# Trials of an antibody Fv against excinuclease ABC

The target is excinuclease ABC from Candidatus Pelagibacterales, or possibly one domain of it.

Target sequence: MHFVYLLISSGTKPNTYVGYTNDLFKRVTAHNSGKGAKYTRGRHWILAYYEIFKSKNLALKREHALKKNYKLRKSIKDNYLINL

Starting Fv, numbered sequentially along each chain: VH: EVQLQESGPSLVKPSQTLSLTCSVTGDFLRIFHWSWIRKFPGNKLEYMGYISYGGRTKYHPSLKSRISITRDTSKNQYYLQLNSVTTEDTATYYCASYGGEVWGAGTTVTVSS VL: DIVLTQSPATLSVTPGDSVSLSCRASQSVGQMLHWYQQKSHESPRLLIKYAMMPASGIPSRFSGSGSGTDFTLSINSVETEDFGMYFCQQAYSRPITFGGGTKLEIK

The predicted pose of the binder on its target:
């Protein structure tokens, strides 16, 4: 299984992070223990969005598209925060 | 892959509690948000509520006084309890991921004397 | 509560036709509008999320458009496996609500 995901940082000004993984639980845990990516270090991250793909190639295409679409990422973030 | 399966009674008497279980494959219960949705006769869907991976719940306001969604991460299961049922609670009940990507097969529950 | 009104209630078509299904929200939901398909004796299947984004594995003949209050699901060249119910869903505000559905049936 292949995952494209969006994390939201906790705090007063939440940031987003988009990533790809084949093990979503392990990857989210890594981000929250400082072993994920440089951008995600020093913050607590909440999984706000994910997609499941059978193909790695399709997942990577979707990850790239989501990284390029600020308006969509903001909509996902705002939707998650409203529905907490 | 993520799979969901509902289980529980198909017949419940009025005034009783409806209890359903959703079994979730693997460790996914701990990292996703999980919902209960029902479909009434006549094809009307209602989003009953959900439980976050952190254990926090949100319920449809019309159900808030009688609904409970709980989970047991060690069993990879989450649960629906609906108290004080009436014939109007007759529906097909689905467990699903919060975003609607994965659904159980559904279980039809009839509330009747 | 945000009410979603789907039209038409029933749409009868011949395979190969192209169709549009409408969903109107009682107040703006931005892009927080999702589309589901449900065939007889099956569970709902997510088709389109955030108004325009196809879900994983959805055929290219399905597309979504709109924002705010007016949304459209389009099916280009309907196939026999496409007949069934179609529901819109908003996730903008609680309670999360569904439309009443459109039945797509063979003419």
């Amino acid at each position: 299984m292949h995952f494209v995901y969006l994390l939201i940082s906790s705090g007063t000004k939440p940031n987003t992070y988009v990533g790809y993984t084949n093990d979503l639980f392990k990857r989210v845990t890594a981000h929250n223990s400082g072993k994920g990516a440089k951008y995600t270090r020093g913050r607590h991250w909440i999984l706000a969005y994910y997609e499941i793909f059978k193909s790695k190639n399709l997942a990577l295409k979707r990850e790239h598209a989501l990284k390029k679409n600020y308006k969509l990422r903001k909509s996902i973030k705002d939707n998650y925060l409203i529905n907490l | 892959e993520v799979q969901l399966q509902e289980s529980g009674p198909s017949l419940v008497k009025p005034s009783q509690t409806l209890s359903l279980t959703c079994s979730v494959t693997g460790d996914f219960l701990r990292i996703f948000h999980w919902s209960w949705i029902r479909k009434f006769p006549g094809n009307k869907l209602e989003y009953m509520g959900y439980i976050s991976y952190g254990g926090r719940t949100k319920y449809h306001p019309s159900l808030k006084s009688r609904i409970s969604i709980t989970r047991d991460t060690s069993k990879n299961q989450y649960y629906l309890q609906l108290n004080s049922v009436t014939t109007e609670d007759t529906a097909t009940y689905y467990c699903a991921s919060y975003g609607g990507e994965v659904w159980g097969a559904g279980t039809t529950v009839t509330v009747s004397s | 509560d945000i009410v979603l009104t789907q039209s038409p209630a029933t749409l009868s078509v011949t395979p190969g036709d192209s169709v549009s299904l409408s969903c109107r929200a009682s107040q703006s939901v931005g892009q927080m509008l999702h589309w589901y398909q449900q065939k007889s004796h099956e569970s709902p299947r997510l088709l389109i999320k955030y108004a325009m984004m196809p879900a994983s594995g959805i055929p290219s003949r399905f597309s979504g458009s709109g924002s705010g209050t007016d949304f459209t699901l389009s099916i280009n060249s309907v196939e026999t496996e496409d007949f069934g119910m179609y529901f819109c869903q908003q996730a903008y505000s609680r309670p999360i609500t569904f439309g009443g559905g459109t039945k797509l049936e063979i003419k």

Every structure and binding effect described here is predicted by computation, not measured.

## Trial 1

Problem: Heavy Lys58 hydrogen-bonds to the backbone of target Leu84. Light Lys49 forms a salt bridge with target Glu51, and light Ile96 grazes target Asn83. How does heavy K58P + light K49L + light I96K fare?

Solution: Predicted binding is impaired. No reliable pose emerges, but losing the salt bridge and hydrogen bond may contribute.

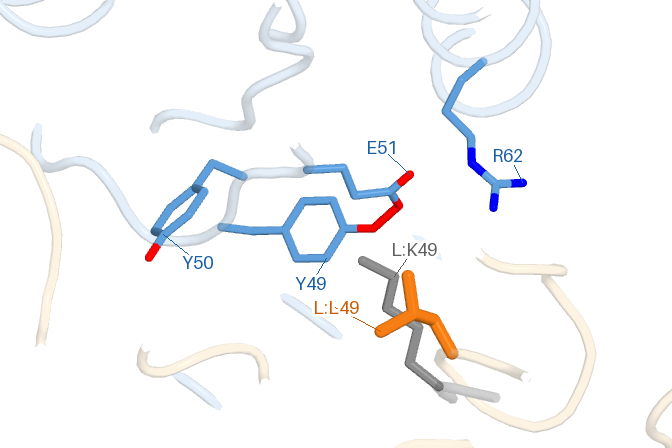
Light K49L near target Tyr49, Glu51 and Arg62, with the old side chain gray, the new one orange and the target blue. Each close-up shows one of several predicted models, with close polar atoms joined by dashes; only those that persist from model to model count as bonds in the text.

## Trial 2

Problem: Heavy Tyr98, in CDR-H3, only just reaches target Asn79 and Asn83. What does heavy Y98W do to the interaction?

Solution: It tightens the modelled interaction and joins the working design. Tryptophan rests against target Asn79, Tyr80 and Asn83, so its larger ring probably covers this helix better. Elsewhere, CDR-H1 gains hydrophobic contacts, while packing on target Met1 and the heavy Lys58 hydrogen bond disappear.

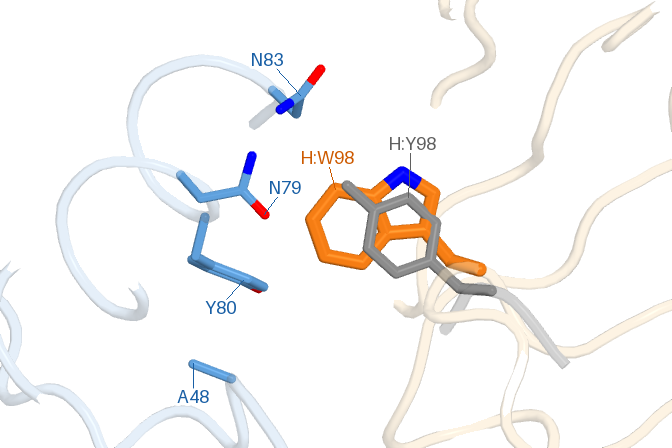
Heavy Y98W beside target Asn79, Tyr80 and Asn83.

## Trial 3

Problem: Heavy Tyr50 and light Arg94 hydrogen-bond to the target backbone at Asn83 and Ile82, respectively. Light Tyr92 brushes target Asn79 and Ile82. Would heavy Y50L + light Y92F + light R94I be a step backward?

Solution: Yes, predicted binding worsens sharply. The pose is uncertain, but leucine and isoleucine side chains cannot supply those hydrogen bonds, a plausible cost.

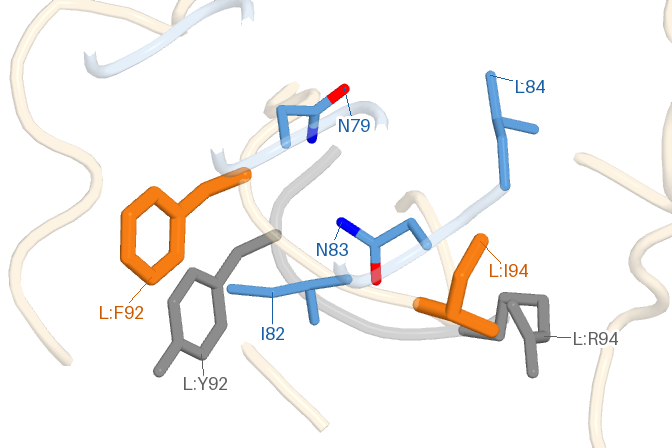
Light Y92F + R94I near target Ile82, Asn83 and Leu84.

## Trial 4

Problem: In CDR-L2, light Tyr50 lies against target Tyr49, Leu72, Ser75 and Ile76 and hydrogen-bonds to Asn79. Light Pro54's backbone bonds to target Arg62, while light Tyr92 makes little contact. Could light Y50R + P54K + Y92D boost binding?

Solution: No, binding is expected to fall steeply. The new contacts are unresolved, though charged arginine may be a poor substitute for a ring on this largely hydrophobic patch.

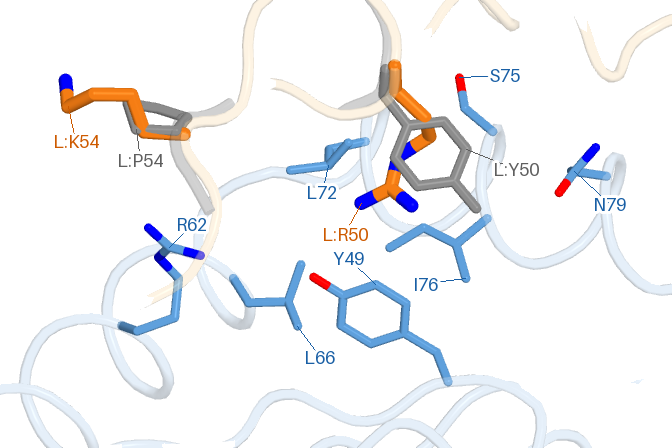
Light Y50R + P54K, overlaid on the earlier pose, near target Arg62, Leu72 and Ile76.

## Trial 5

Problem: Heavy Trp98 and light Tyr50 both cover the target helix bearing Asn79 and Asn83, and light Ala91's backbone hydrogen-bonds to both asparagines. Does heavy W98M + light Y50R + light A91N bind more strongly than the working design?

Solution: No, predicted binding weakens greatly, leaving no dependable pose. Removing two aromatic surfaces from one helix is a likely cause, although no swap is isolated.

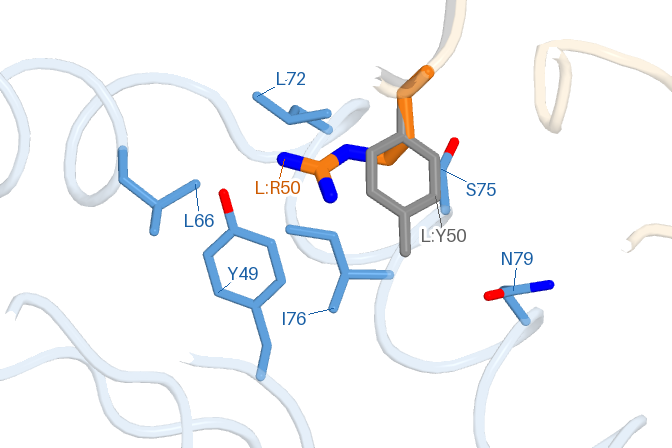
Light Y50R, overlaid on the earlier pose, near target Tyr49, Leu72 and Asn79.

## Trial 6

Problem: Light Met53, in CDR-L2, touches target Tyr49 and Leu72. Does light M53Y affect binding?

Solution: It doesn't appear to in the prediction, and methionine stays. Tyrosine keeps the contact with target Leu72 and trades Tyr49 for a hydrogen bond to Asn69, perhaps an even exchange.

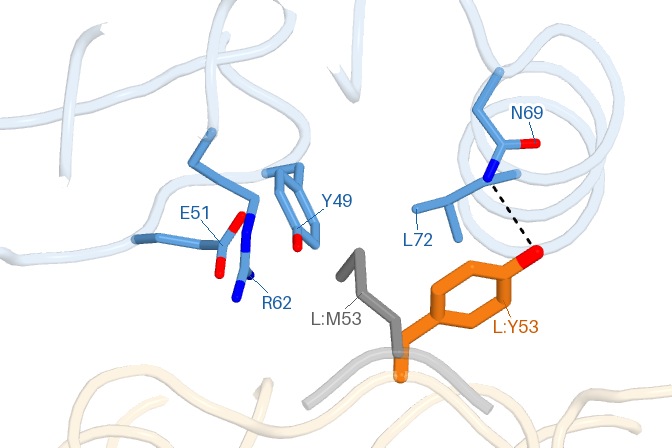
Light M53Y beside target Tyr49, Asn69 and Leu72.

## Trial 7

Problem: Heavy Phe28 nestles against target Phe3 and Leu24. Light Tyr50 hydrogen-bonds to target Asn79, and light Pro54's backbone to target Arg62. What is the outcome of heavy F28E + light Y50F + light P54S?

Solution: Predicted binding is badly impaired, with no trustworthy pose. Placing a charge beside hydrophobic residues and deleting the tyrosine hydroxyl could both hurt.

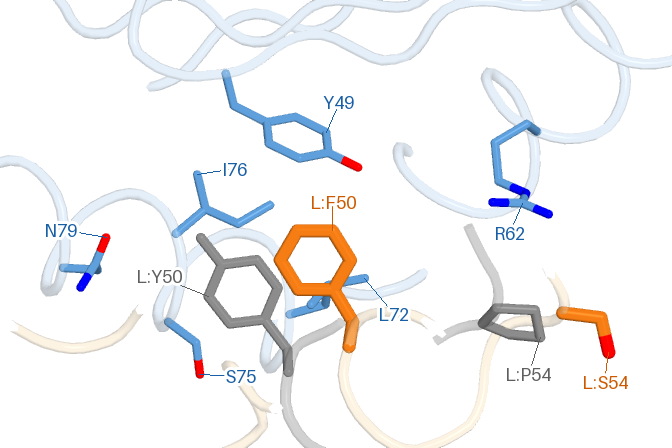
Light Y50F + P54S near target Arg62, Leu72 and Asn79.

## Trial 8

Problem: Heavy Tyr53 contacts target Ile46. Light Met32 meets target Ser75, Asp78 and Asn79, and light Met53 meets target Tyr49 and Leu72. What does heavy Y53F + light M32K + light M53W do to the interaction?

Solution: It greatly loosens the modelled interaction. Lysine's charge or tryptophan's bulk might fit poorly, but without a reliable pose, contacts cannot explain the loss.

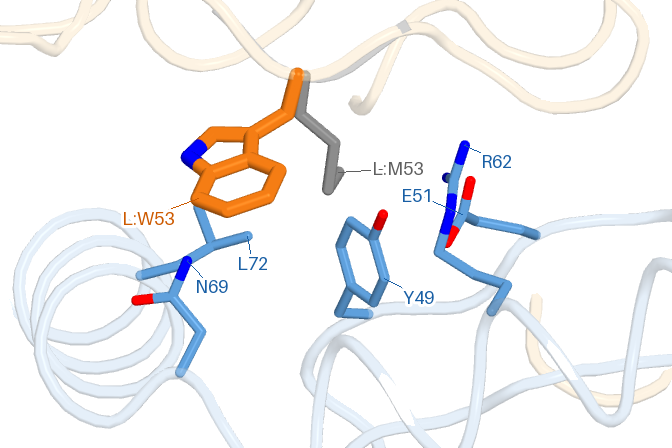
Light M53W, overlaid on the earlier pose, near target Tyr49, Arg62 and Leu72.

## Trial 9

Problem: Heavy Trp98 covers target Asn79, Tyr80 and Asn83. Light Pro54 bonds to target Arg62, and light Ile96 skims target Asn83. Would heavy W98N + light P54K + light I96L set the binder back?

Solution: Yes, predicted binding worsens. Heavy Asn98 merely grazes target Tyr50, and heavy His33 loses its hydrogen bond to target Tyr80. Both light swaps preserve their contacts, making the missing ring the likeliest cause.

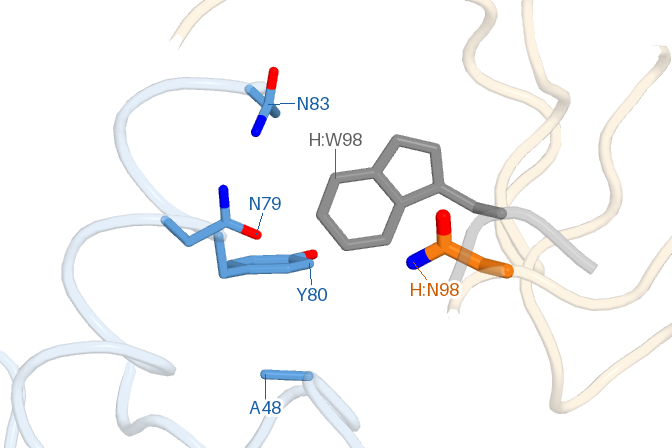
Heavy W98N near target Asn79, Tyr80 and Asn83.

## Trial 10

Problem: Light Ala91, in CDR-L3, hydrogen-bonds through its backbone to target Asn79 and Asn83. Could light A91T boost binding?

Solution: Yes, it is predicted to, and the swap is kept. Threonine retains the backbone bond to target Asn83 and now engages Asn79 with its side chain. A short hydroxyl-bearing residue apparently suits this amide.

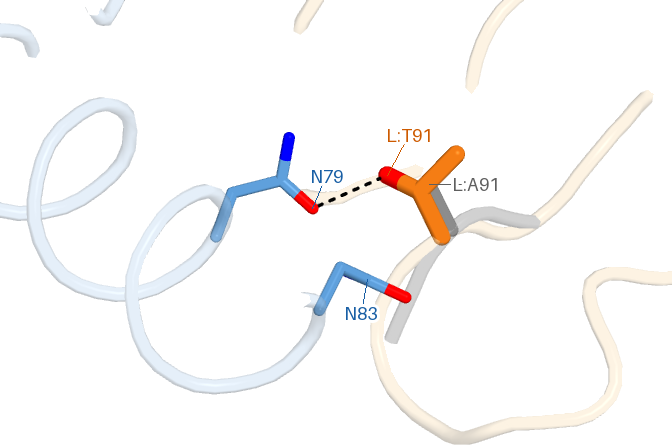
Light A91T beside target Asn79 and Asn83.

## Trial 11

Problem: Heavy Glu101, in CDR-H3, rests on target Tyr50, near the likewise negative target Glu51. Does heavy E101W bring stronger binding than the working design has?

Solution: No, computed binding weakens. Tryptophan removes the like-charge pairing and touches target Tyr50 and Ile52, so the contacts leave this result unexplained.

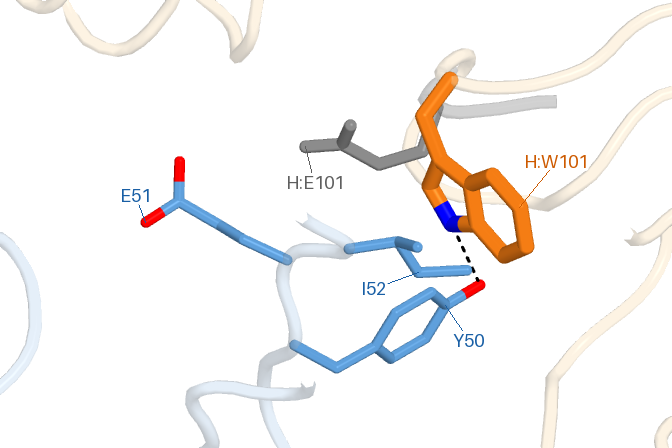
Heavy E101W beside target Tyr50, Glu51 and Ile52.

## Trial 12

Problem: Heavy Glu101 touches target Tyr50. Light Met32 meets target Asp78, Asn79 and Ile82, while light Tyr50 spans target Leu72, Ser75, Ile76 and Asn79. Does heavy E101Y + light M32Q + light Y50L affect binding?

Solution: It seems to: predicted binding weakens severely. Heavy Tyr101 still touches target Tyr50, but light Gln32 keeps only target Asn79, and light Leu50 only target Ile76. Thinner helix coverage and the lost tyrosine hydrogen bond probably contribute.

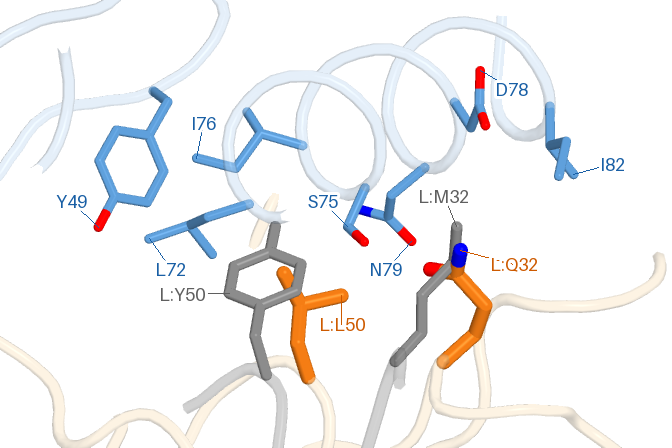
Light Y50L + M32Q near target Leu72, Ile76, Asn79 and Ile82.

## Trial 13

Problem: Heavy Phe32 sits against target Leu24, Leu47 and Tyr50. Light Gln31 grazes target Lys71 and Ser75, and light Tyr92 grazes target Asn79 and Ile82. How does heavy F32A + light Q31N + light Y92G fare?

Solution: Predicted binding improves, and all three swaps are kept. Light Asn31 hydrogen-bonds to target Ser75, and light Arg94 and Ile96 settle against target Asn83. The alanine and glycine make little contact themselves but may let neighbours fit better. No swap can take sole credit.

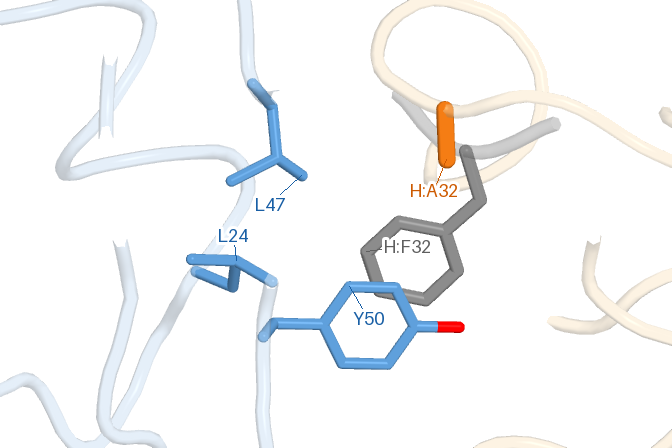
Heavy F32A near target Leu24, Leu47 and Tyr50.

## Trial 14

Problem: Heavy Phe28 contacts target Phe3 and Leu24. Light Met32 meets target Asp78, Asn79 and Ile82, and light Met53 meets target Tyr49, Arg62 and Leu72. What does heavy F28L + light M32Y + light M53L do to the interaction?

Solution: It tightens the modelled interaction, and all three swaps carry forward. Light Tyr32 lies along target Ser75, Asn79 and Ile82. Heavy Leu28 keeps target Leu24, and light Leu53 keeps target Arg62 and Leu72. A ring spanning successive helical turns may help, even as heavy Trp98 loses target Tyr80, but the swaps' effects cannot be separated.

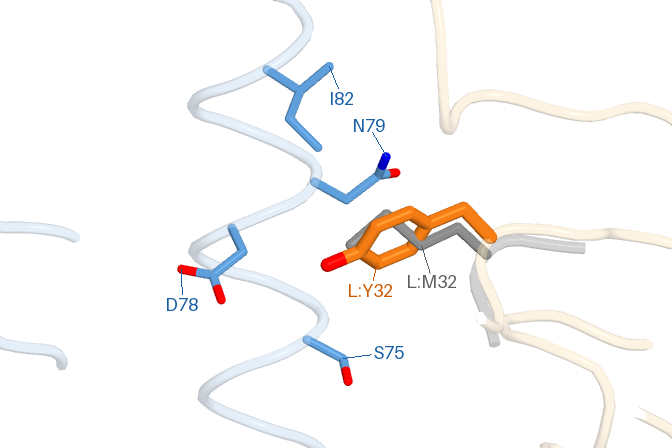
Light M32Y beside target Ser75, Asn79 and Ile82.

## Trial 15

Problem: Heavy Trp98 rests on target Asn83. Light Tyr50 covers target Tyr49, Leu72, Ile76 and Asn79, and light Leu53 touches target Arg62 and Leu72. Would heavy W98K + light Y50H + light L53V be a step backward?

Solution: Yes, predicted binding worsens drastically. No clear pose emerges, but smaller or more polar side chains probably sacrifice packing.

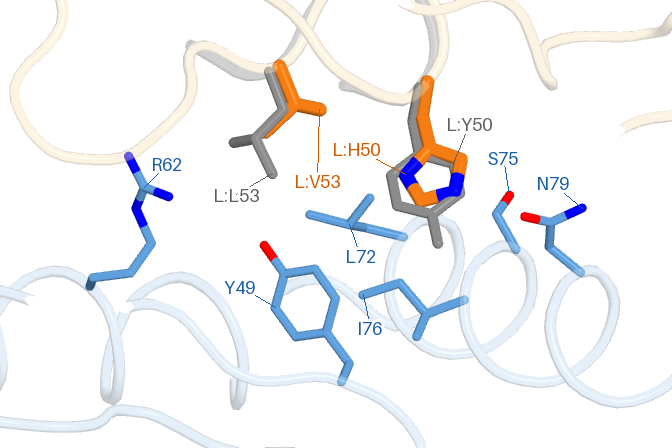
Light Y50H + L53V, overlaid on the earlier pose, near target Tyr49, Arg62 and Leu72.

## What the predictions favor

The best design comes from trial 14, and its predicted binding is far better than the starting Fv's. It carries heavy F28L + F32A + Y98W and light Q31N + M32Y + M53L + A91T + Y92G.

Final sequence: VH: EVQLQESGPSLVKPSQTLSLTCSVTGDLLRIAHWSWIRKFPGNKLEYMGYISYGGRTKYHPSLKSRISITRDTSKNQYYLQLNSVTTEDTATYYCASWGGEVWGAGTTVTVSS VL: DIVLTQSPATLSVTPGDSVSLSCRASQSVGNYLHWYQQKSHESPRLLIKYAMLPASGIPSRFSGSGSGTDFTLSINSVETEDFGMYFCQQTGSRPITFGGGTKLEIK

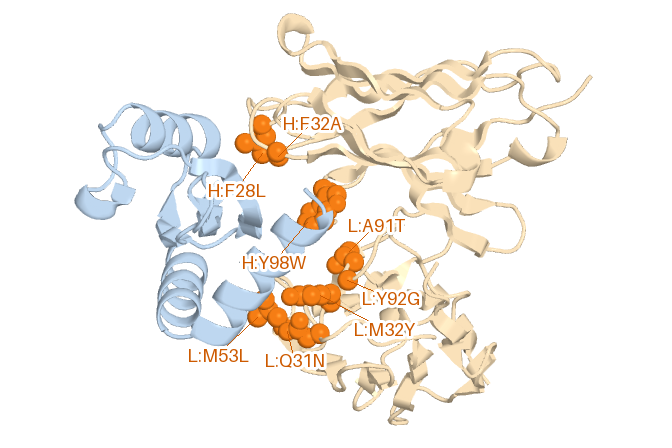
The whole final complex, with the target pale blue, the binder pale orange and the changed side chains as orange spheres.

The predictions favor aromatic cover and neutral hydrogen bonds along the target's helical stretch from Leu72 to Asn83. Tryptophan at heavy 98 and threonine at light 91 have the clearest support, each succeeding alone. Tyrosine at light 50 and heavy 50 looks worth keeping, although their replacements always come with other swaps. Light Asn31, Tyr32 and Leu53, and small residues at heavy 32 and light 92, are supported only in combination.

Elsewhere, the final model sets hydrophobic heavy Leu28 and Ile31 against the patch around target Leu24, and hydrogen-bonds light Pro54 and Ser56 to target Arg62 and Ile52, respectively.

The predictions disfavor tryptophan at heavy 101, along with combinations that remove heavy Trp98 or light Tyr50, put charges on hydrophobic patches, or strip hydrogen-bonding groups facing the target's C-terminal end.